# Designing a minibinder around a tryptophan

A tryptophan projects from a helix of the target, a putative pterin-4-alpha-carbinolamine dehydratase from Pseudomonadota. An 89-residue helical minibinder lies across it and the neighboring surface.

Target sequence: MTAAHALPLQQQRCSHQSGPALTPDEQLLLLSQLQGWQVDTSTPGGALTKTYTLADFHHTMAFVNAVAWVAHEQDHHPDLAVSYKHCTIRWSTHSVGGLSLNDFICAARVDALSA

Starting binder: SILPSEEIVRRARRIVREAKRLARKYRPSDAIVRISGRLVIRVGRAAVRETNPRKKYAILLFLQGNLPLFVYLVLEDHRRRRAEAGEPQ

This is the structural model for those sequences.
């Protein structure tokens, strides 16, 4: 591999994406740099998803707010499903009709909240 | 209507001071600090630095919602640790 190991995903910043969507091979490479995320292909274009389990609803909501701030800082927003102790996060990029680097950057930044 | 910028800054700084005071007093777990404590401080600084009045006020509203969650987590963590050590609640 080249010496061009880019910044870790969690240190990269989201930018405007005009396409094309990442190919399956590109997604697999980026996915290998994450922990516990998967690409859900059941919807058009796919979504990068992970479910976090927290101790109770208060911890869940605190985590949700931290994710909201990542979305704010990156100007890139997920779909969230929140229950008593679970938060499922889904990233995708409407402007490319699928997944972009932004989805993987944001996933990595969310994982960094727990590190 | 939107609060004046100086009032937003004053409230944001008060919230940050309270979060820091609670962290020093109760020394909550690393997980609570990383997820909730750091968030309050980071958002509070953003509210102070933001120049657009509508965005500044929106950041303050978000910050105001986060402090009660941090307070709850800190106090519940303290209560649990005292119970595990056999101390009165």
């Amino acid at each position: 591999m080249t010496a061009a190991h880019a910044l870790p995903l969690q240190q990269q910043r989201c930018s405007h994406q005009s396409g094309p969507a990442l190919t399956p091979d590109e997604q697999l490479l980026l996915l290998s740099q994450l922990q516990g995320w998967q690409v859900d292909t059941s919807t058009p274009g796919g979504a990068l998803t992970k479910t976090y389990t927290l101790a109770d609803f208060h911890h869940t909501m605190a985590f949700v707010n931290a994710v909201a701030w990542v979305a704010h800082e990156q100007d890139h927003h997920p779909d969230l499903a929140v229950s008593y102790k679970h938060c499922t996060i889904r990233w995708s990029t409407h402007s490319v009709g699928g997944l972009s680097l932004n989805d993987f950057i944001c996933a990595a930044r969310v994982d960094a909240l727990s590190a | 209507s939107i609060l004046p910028s100086e009032e937003i800054v004053r409230r944001a700084r008060r919230i940050v001071r309270e979060a820091k005071r609670l962290a020093r007093k109760y020394r909550p777990s690393d997980a609570i600090v990383r997820i909730s404590g750091r968030l309050v401080i980071r958002v509070g600084r953003a509210a102070v630095r933001e120049t657009n009045p509508r965005k500044k006020y929106a950041i303050l509203l978000f910050l105001q919602g986060n402090l009660p969650l941090f307070v709850y987590l800190v106090l519940e963590d303290h209560r649990r640790r005292r119970a595990e050590a056999g101390e009165p609640q």

All structures and outcomes here come from computation, with no assay behind them. Each design is made from, and compared with, the current lead, initially the starting binder. Residues belong to the binder unless identified as the target's.

## The middle of helix 2 and its surroundings

The first design is L39F/Y72F. Leu39, in helix 2, rests against target Asn65, Ala66 and Trp69, while Tyr72, in helix 3, meets target His58. These mutations presumably make the binder far inferior to the current lead. No reliable complex emerges, perhaps because a rigid ring fits poorly in the leucine's space.

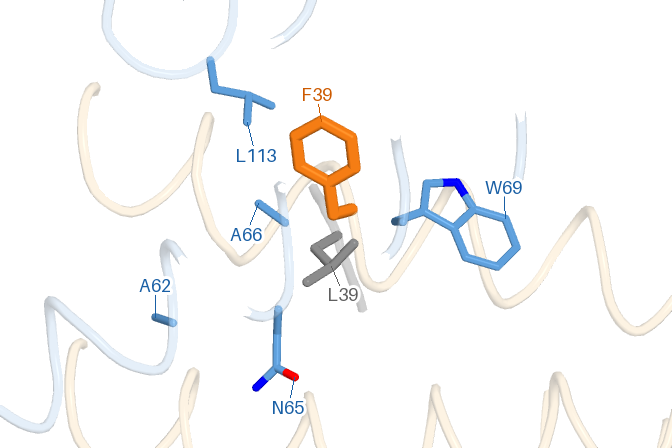
L39F, with the old side chain gray, the new one orange, and target residues including Asn65, Ala66 and Trp69 blue. Each close-up shows one of several predicted models, with close polar atoms joined by dashes; the description keeps to bonds found in a majority of the models.

L39A/Y72H replaces the same two contact residues with smaller ones. It seems from the prediction that this is highly unfavorable to binding. The binder's placement becomes uncertain; alanine may leave a gap beside target Trp69, although Y72H could contribute.

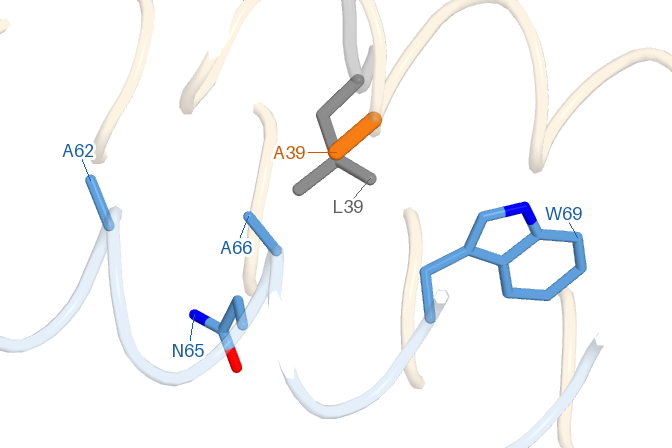
L39A beside target Ala62, Asn65, Ala66 and Trp69.

L39F/L73F changes Leu39 together with Leu73, which touches target His58 and His59. The pair sharply lowers predicted affinity. Again there is no dependable arrangement, and either added ring could be crowding the interface.

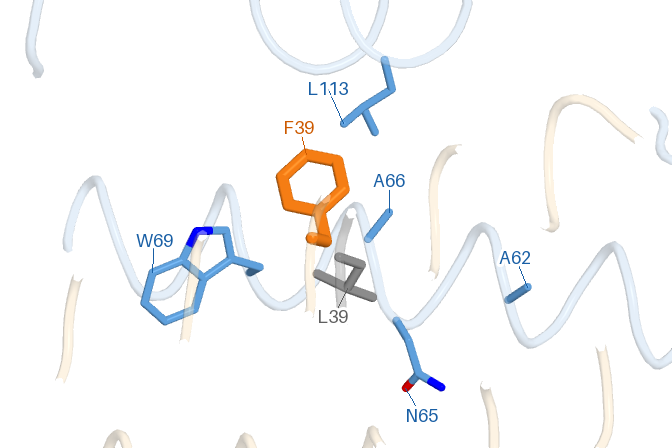
L39F among target Ala62, Asn65, Ala66, Trp69 and Leu113.

K20R/P68R alters Lys20 in helix 1 and Pro68 in helix 3, neither in steady contact with the target. The predicted change in binding is an increase, and this design becomes the current lead. Neither arginine makes a lasting contact, and Phe62 loses touch with target Ala68, so contacts do not explain the gain. Removing a proline may stabilize helix 3, but the two mutations are not tested separately.

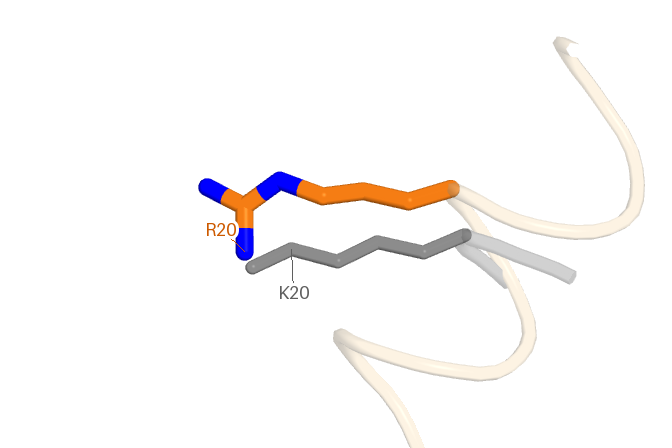
K20R, with no target residue near enough to show.

I32N/L39Y replaces Ile32, which grazes target His59, and Leu39, beside target Trp69. There is reason to expect much weaker binding. No convincing complex forms, consistent with an aromatic ring being unsuitable at position 39, though losing the nonpolar Ile32 may also matter.

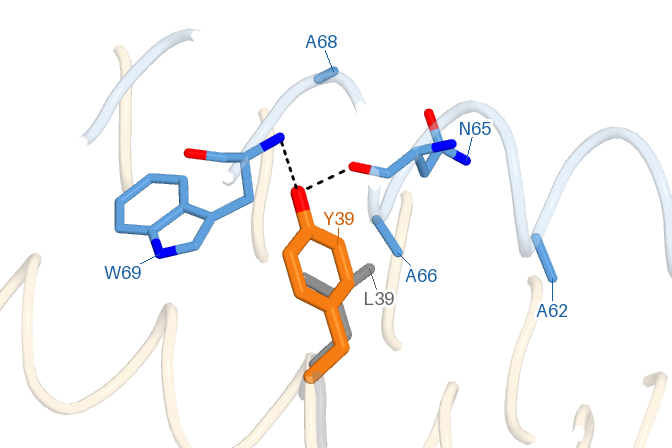
L39Y near target Asn65, Ala66, Ala68 and Trp69.

## Along the target's tryptophan helix

I59V/L69V shortens Ile59, which touches target Trp69, and Leu69, which lies against target His58, Met61 and Ala62. The resulting binder is predicted to be inferior to the current lead. Val59 retains its partner, but Val69 reaches only target Ala62, suggesting that lost packing is the cost.

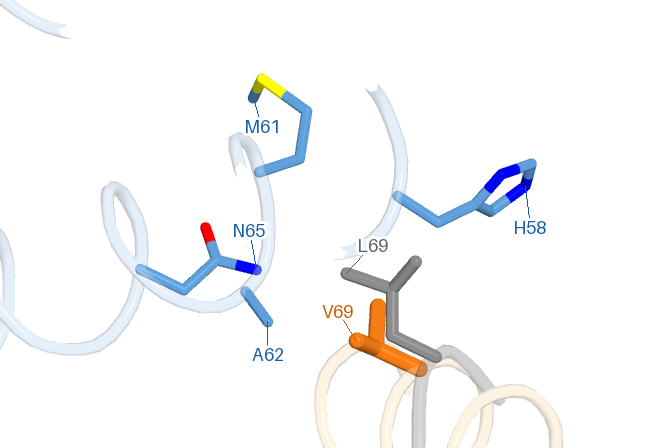
L69V facing target His58, Met61, Ala62 and Asn65.

I35W/F62Q changes Ile35, next to target Ala62, Phe63 and Leu113, and Phe62, next to target Asn65 and Trp69. In the model, this appears very unfavorable to binding. The bound position is unresolved. Tryptophan may be too bulky, while glutamine gives up a broad nonpolar face.

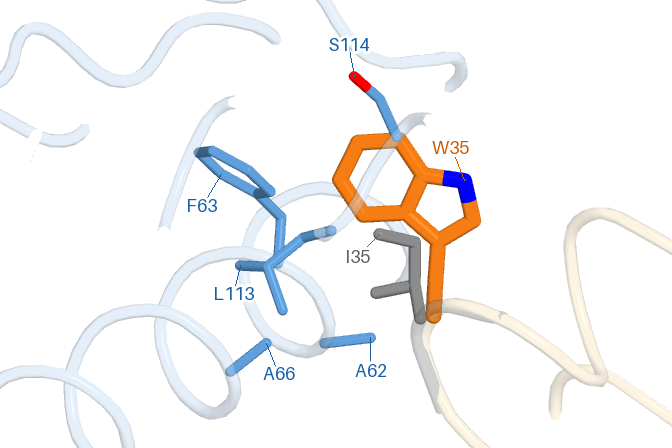
I35W near target Ala62, Phe63 and Leu113.

N66I/F70Y replaces Asn66, hydrogen-bonded to target Asn65, and Phe70, which has no consistent target partner. It greatly lowers computed affinity. No trustworthy complex remains; isoleucine's inability to make that side-chain bond is one plausible cause.

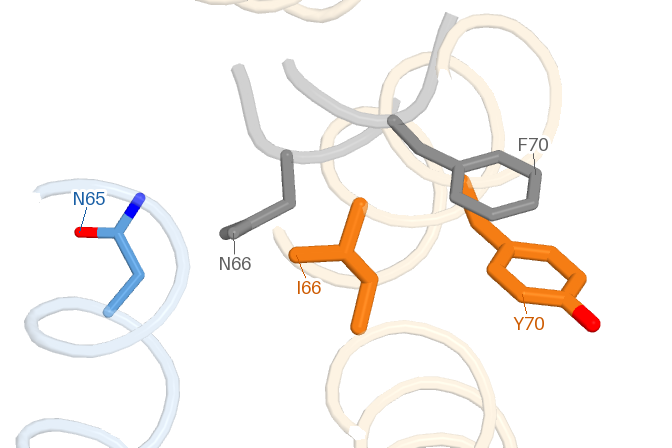
N66I/F70Y overlaid on the earlier design's pose, beside target Asn65.

V43F/N66M enlarges Val43, which contacts target Trp69, and again replaces the hydrogen-bonding Asn66. The computed change in binding is a large decrease. Phe43 reaches target Trp69 and His72, and Met66 touches target Asn65 without the bond. The binder shifts, separating Arg34 from target Ala115 and Ile35 from target Ala62 and Phe63. Extra bulk, the missing bond or both may unseat it.

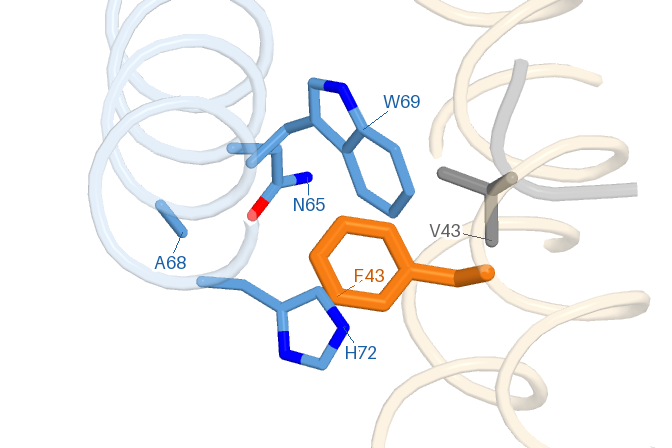
V43F beside target Asn65, Ala68, Trp69 and His72.

A46L/N66L puts leucines in place of Ala46, against target Trp69, and Asn66, against target Asn65. Binding is expected to be weaker. Both contacts persist, but the hydrogen bond disappears. Arg34 and Ile35 lose the same packing as in the preceding design, while Ile32 gains target Leu54 and His59 and Arg38 bonds to the backbone of target Leu113. These gains apparently fail to compensate.

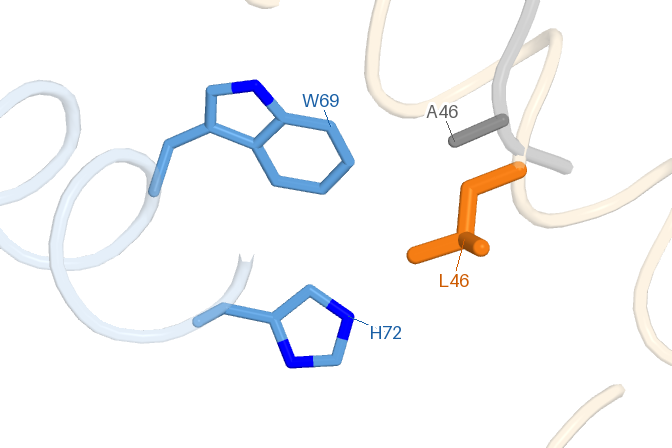
A46L next to target Trp69 and His72.

L39I/L73S changes the branching of Leu39, on target Asn65, Ala66 and Trp69, and shrinks Leu73, on target His58 and His59. This presumably yields a far poorer binder than the current lead. Ile39 loses target Asn65, and Ser73 trades its packing for a hydrogen bond to target His58. Contacts from Ile32 through Arg38 rearrange as with A46L/N66L. Leucine's shape probably suits one or both sites better.

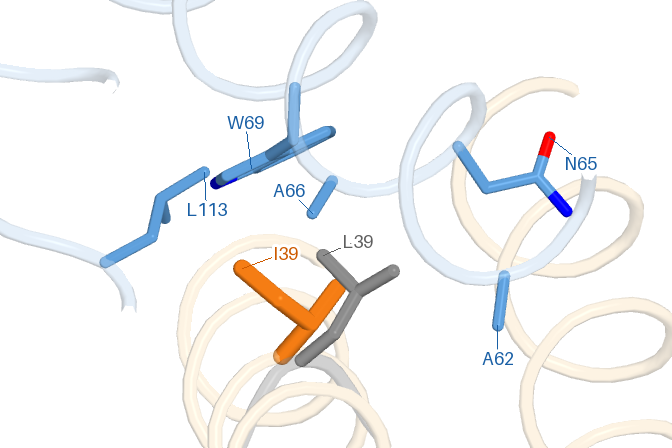
L39I among target Asn65, Ala66 and Trp69.

## The loop and arginines of helix 2

S29E/L60F changes Ser29, in the loop before helix 2, and Leu60, in helix 3; neither regularly touches the target. The prediction suggests that the pair is highly favorable to binding, and it joins K20R/P68R in the current lead. Neither new residue makes a steady contact. Ile32 gains target Leu54, His59 and Phe63, while Arg34 loses target Ala115 and Ile35 loses target Ala62 and Phe63. Much of this rearrangement also occurs in the two preceding designs, but Ile32 reaching target Phe63 is new. An indirect improvement in how helix 2 sits is possible, though neither mutation can be credited alone.

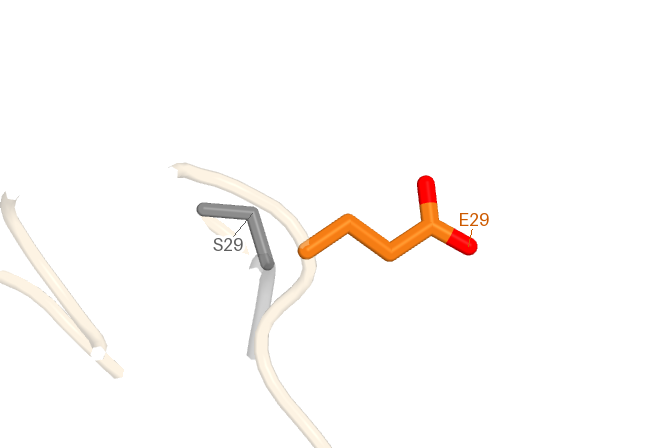
S29E, with no target residue within drawing range.

D30Q/R42N replaces Asp30, which brushes target His59, and Arg42, which lies on target Trp69 and forms a salt bridge with target Glu73, despite the like charge of target Arg109 nearby. The mutations steeply lower predicted affinity. Gln30 has no stable contact and Asn42 scarcely reaches the tryptophan, so arginine's length and charge are probably both missed.

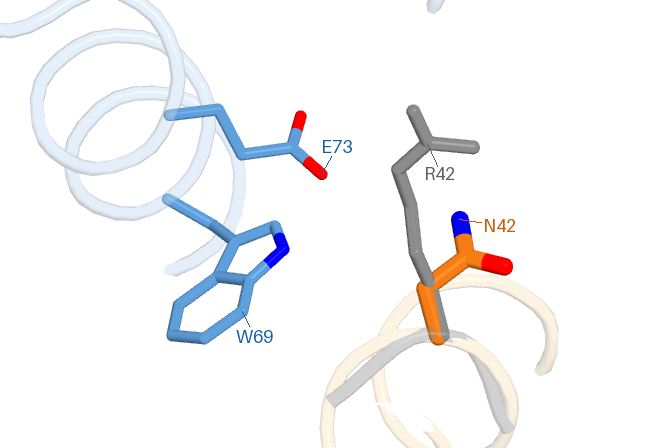
R42N opposite target Trp69 and Glu73.

D30T/R38W changes the same loop aspartate and Arg38, which now hydrogen-bonds to the backbone of target Leu113. The modelled result is a large decrease in binding. Thr30 still brushes target His59 and Leu69 gains target Met61, but Trp38 finds no steady partner. The lost backbone bond or an altered loop may be responsible.

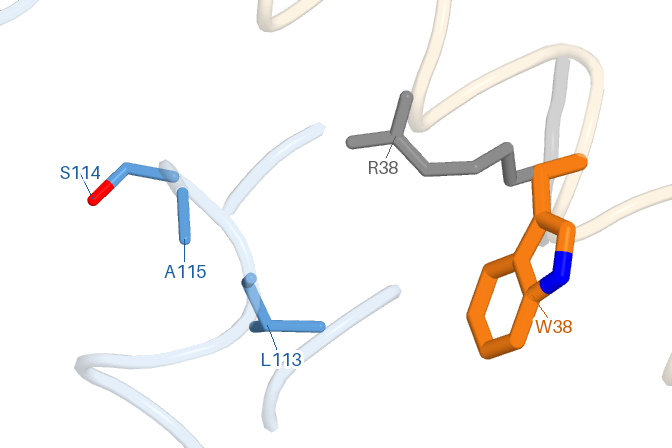
R38W near target Leu113, Ser114 and Ala115.

## From the central patch to the histidine edge

A46F/L69R replaces Ala46, on target Trp69, and Leu69, now on target His58 and Ala62. There are grounds to expect far weaker binding. The binder cannot be placed reliably; the ring may crowd the tryptophan, or arginine may bring charge into a packed site.

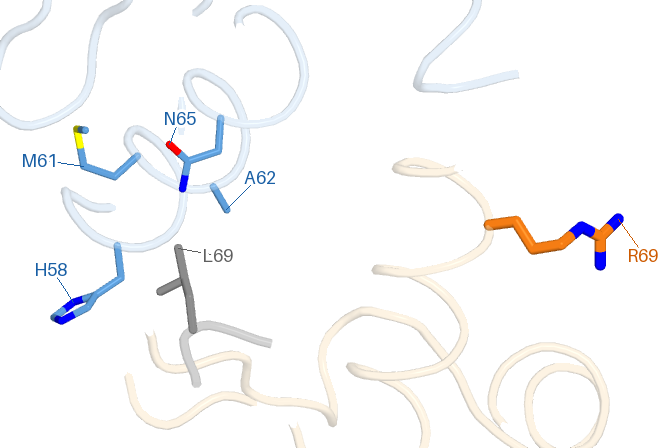
L69R superimposed on the earlier design's pose, near target His58, Met61, Ala62 and Asn65.

L39G/R42H changes two neighbors of target Trp69: Leu39 and the salt-bridging Arg42. The design is predicted to be greatly inferior to the current lead. No well-defined complex results. Glycine removes packing and may loosen the helix, while the shorter, mostly neutral histidine is unlikely to preserve the salt bridge.

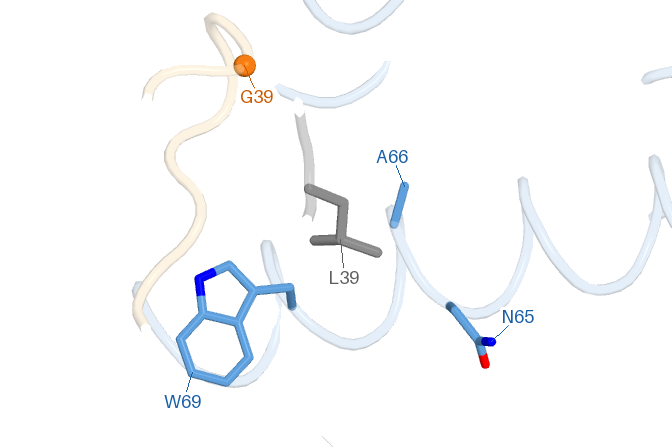
L39G laid over the earlier design's pose, beside target Asn65, Ala66 and Trp69.

L39N/N66Q alters Leu39 and Asn66, which both touch target Asn65. The pair seems strongly unfavorable to modelled binding. Gln66 keeps the hydrogen bond and Leu69 gains target Met61, but Asn39 touches only target Ala66. Lost nonpolar packing at position 39 is the likelier cause.

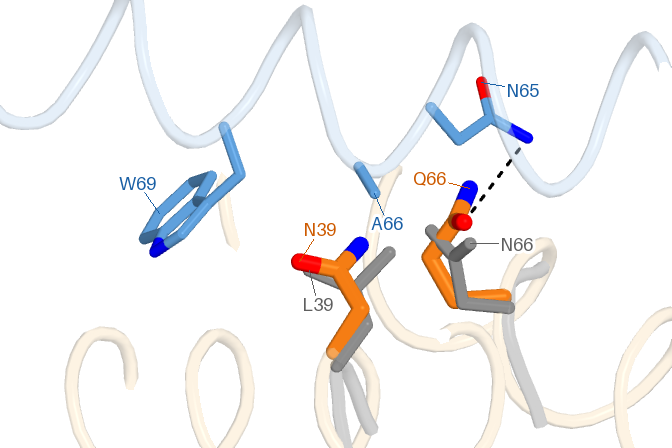
L39N/N66Q around target Asn65, Ala66 and Trp69.

L69I/L73K replaces Leu69, against target His58 and Ala62, and Leu73, against target His58 and His59. It markedly lowers computed affinity. Lys73 retains its packing and adds a salt bridge to target Asp56 and a hydrogen bond to target His59. However, Ile69 loses target His58 and Ile32 loses target Phe63. The new polar bonds, which compete with water, may not repay those losses.

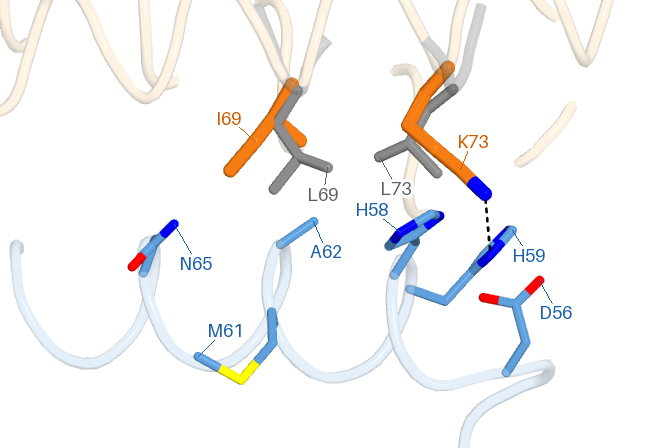
L69I/L73K near target Asp56, His58, His59 and Ala62.

R42N/Y72S shortens Arg42, the partner of target Trp69 and Glu73, and Tyr72, the partner of target His58. The expected change in binding is a decrease. Asn42 only skims the tryptophan and Ser72 the histidine, suggesting that both lack the necessary reach.

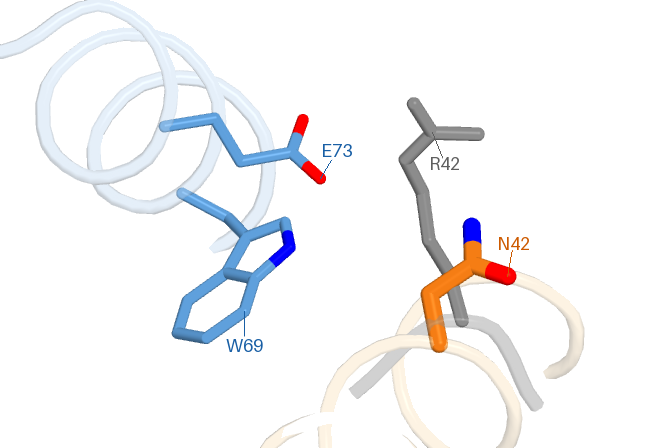
R42N alongside target Trp69 and Glu73.

## The whole interface

The best design overall carries K20R/S29E/L60F/P68R and is predicted to bind far better than the starting binder, with a confidently modelled interface.

Final binder: SILPSEEIVRRARRIVREARRLARKYRPEDAIVRISGRLVIRVGRAAVRETNPRKKYAIFLFLQGNLRLFVYLVLEDHRRRRAEAGEPQ

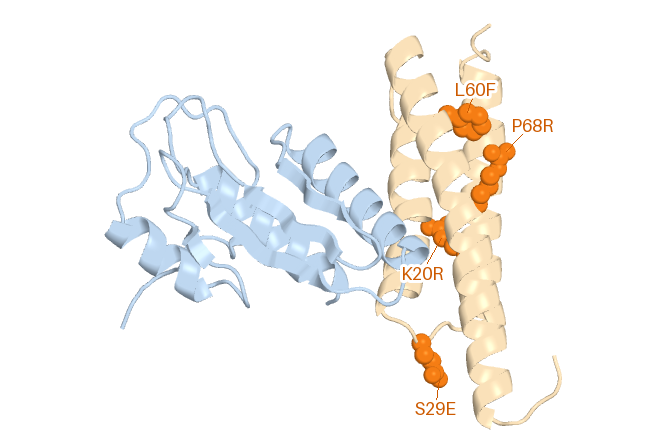
The final complex, with the target pale blue, the binder pale orange and the side chains of K20R/S29E/L60F/P68R as orange spheres.

The predictions favor a fitted nonpolar surround for target Trp69, supplied by Leu39, Val43, Ala46, Ile59 and Phe62. Leucine appears best at position 39, and compact residues at 43 and 46. Leu69, Tyr72 and Leu73 cover the target's histidine edge, while the aliphatic Ile32 and Ile35 meet target Phe63 and Leu113, respectively.

The favored polar groups are a long, positive side chain at 42 for target Glu73, an amide at 66 for target Asn65, and a hydrogen-bond donor at 38 for the backbone of target Leu113. Because all mutations come in pairs, these individual preferences remain inferences. The predictions discourage adding bulk around the tryptophan, shortening contact residues or trading packing for polar bonds. They favor preserving the binding face and seeking gains in the scaffold that supports it.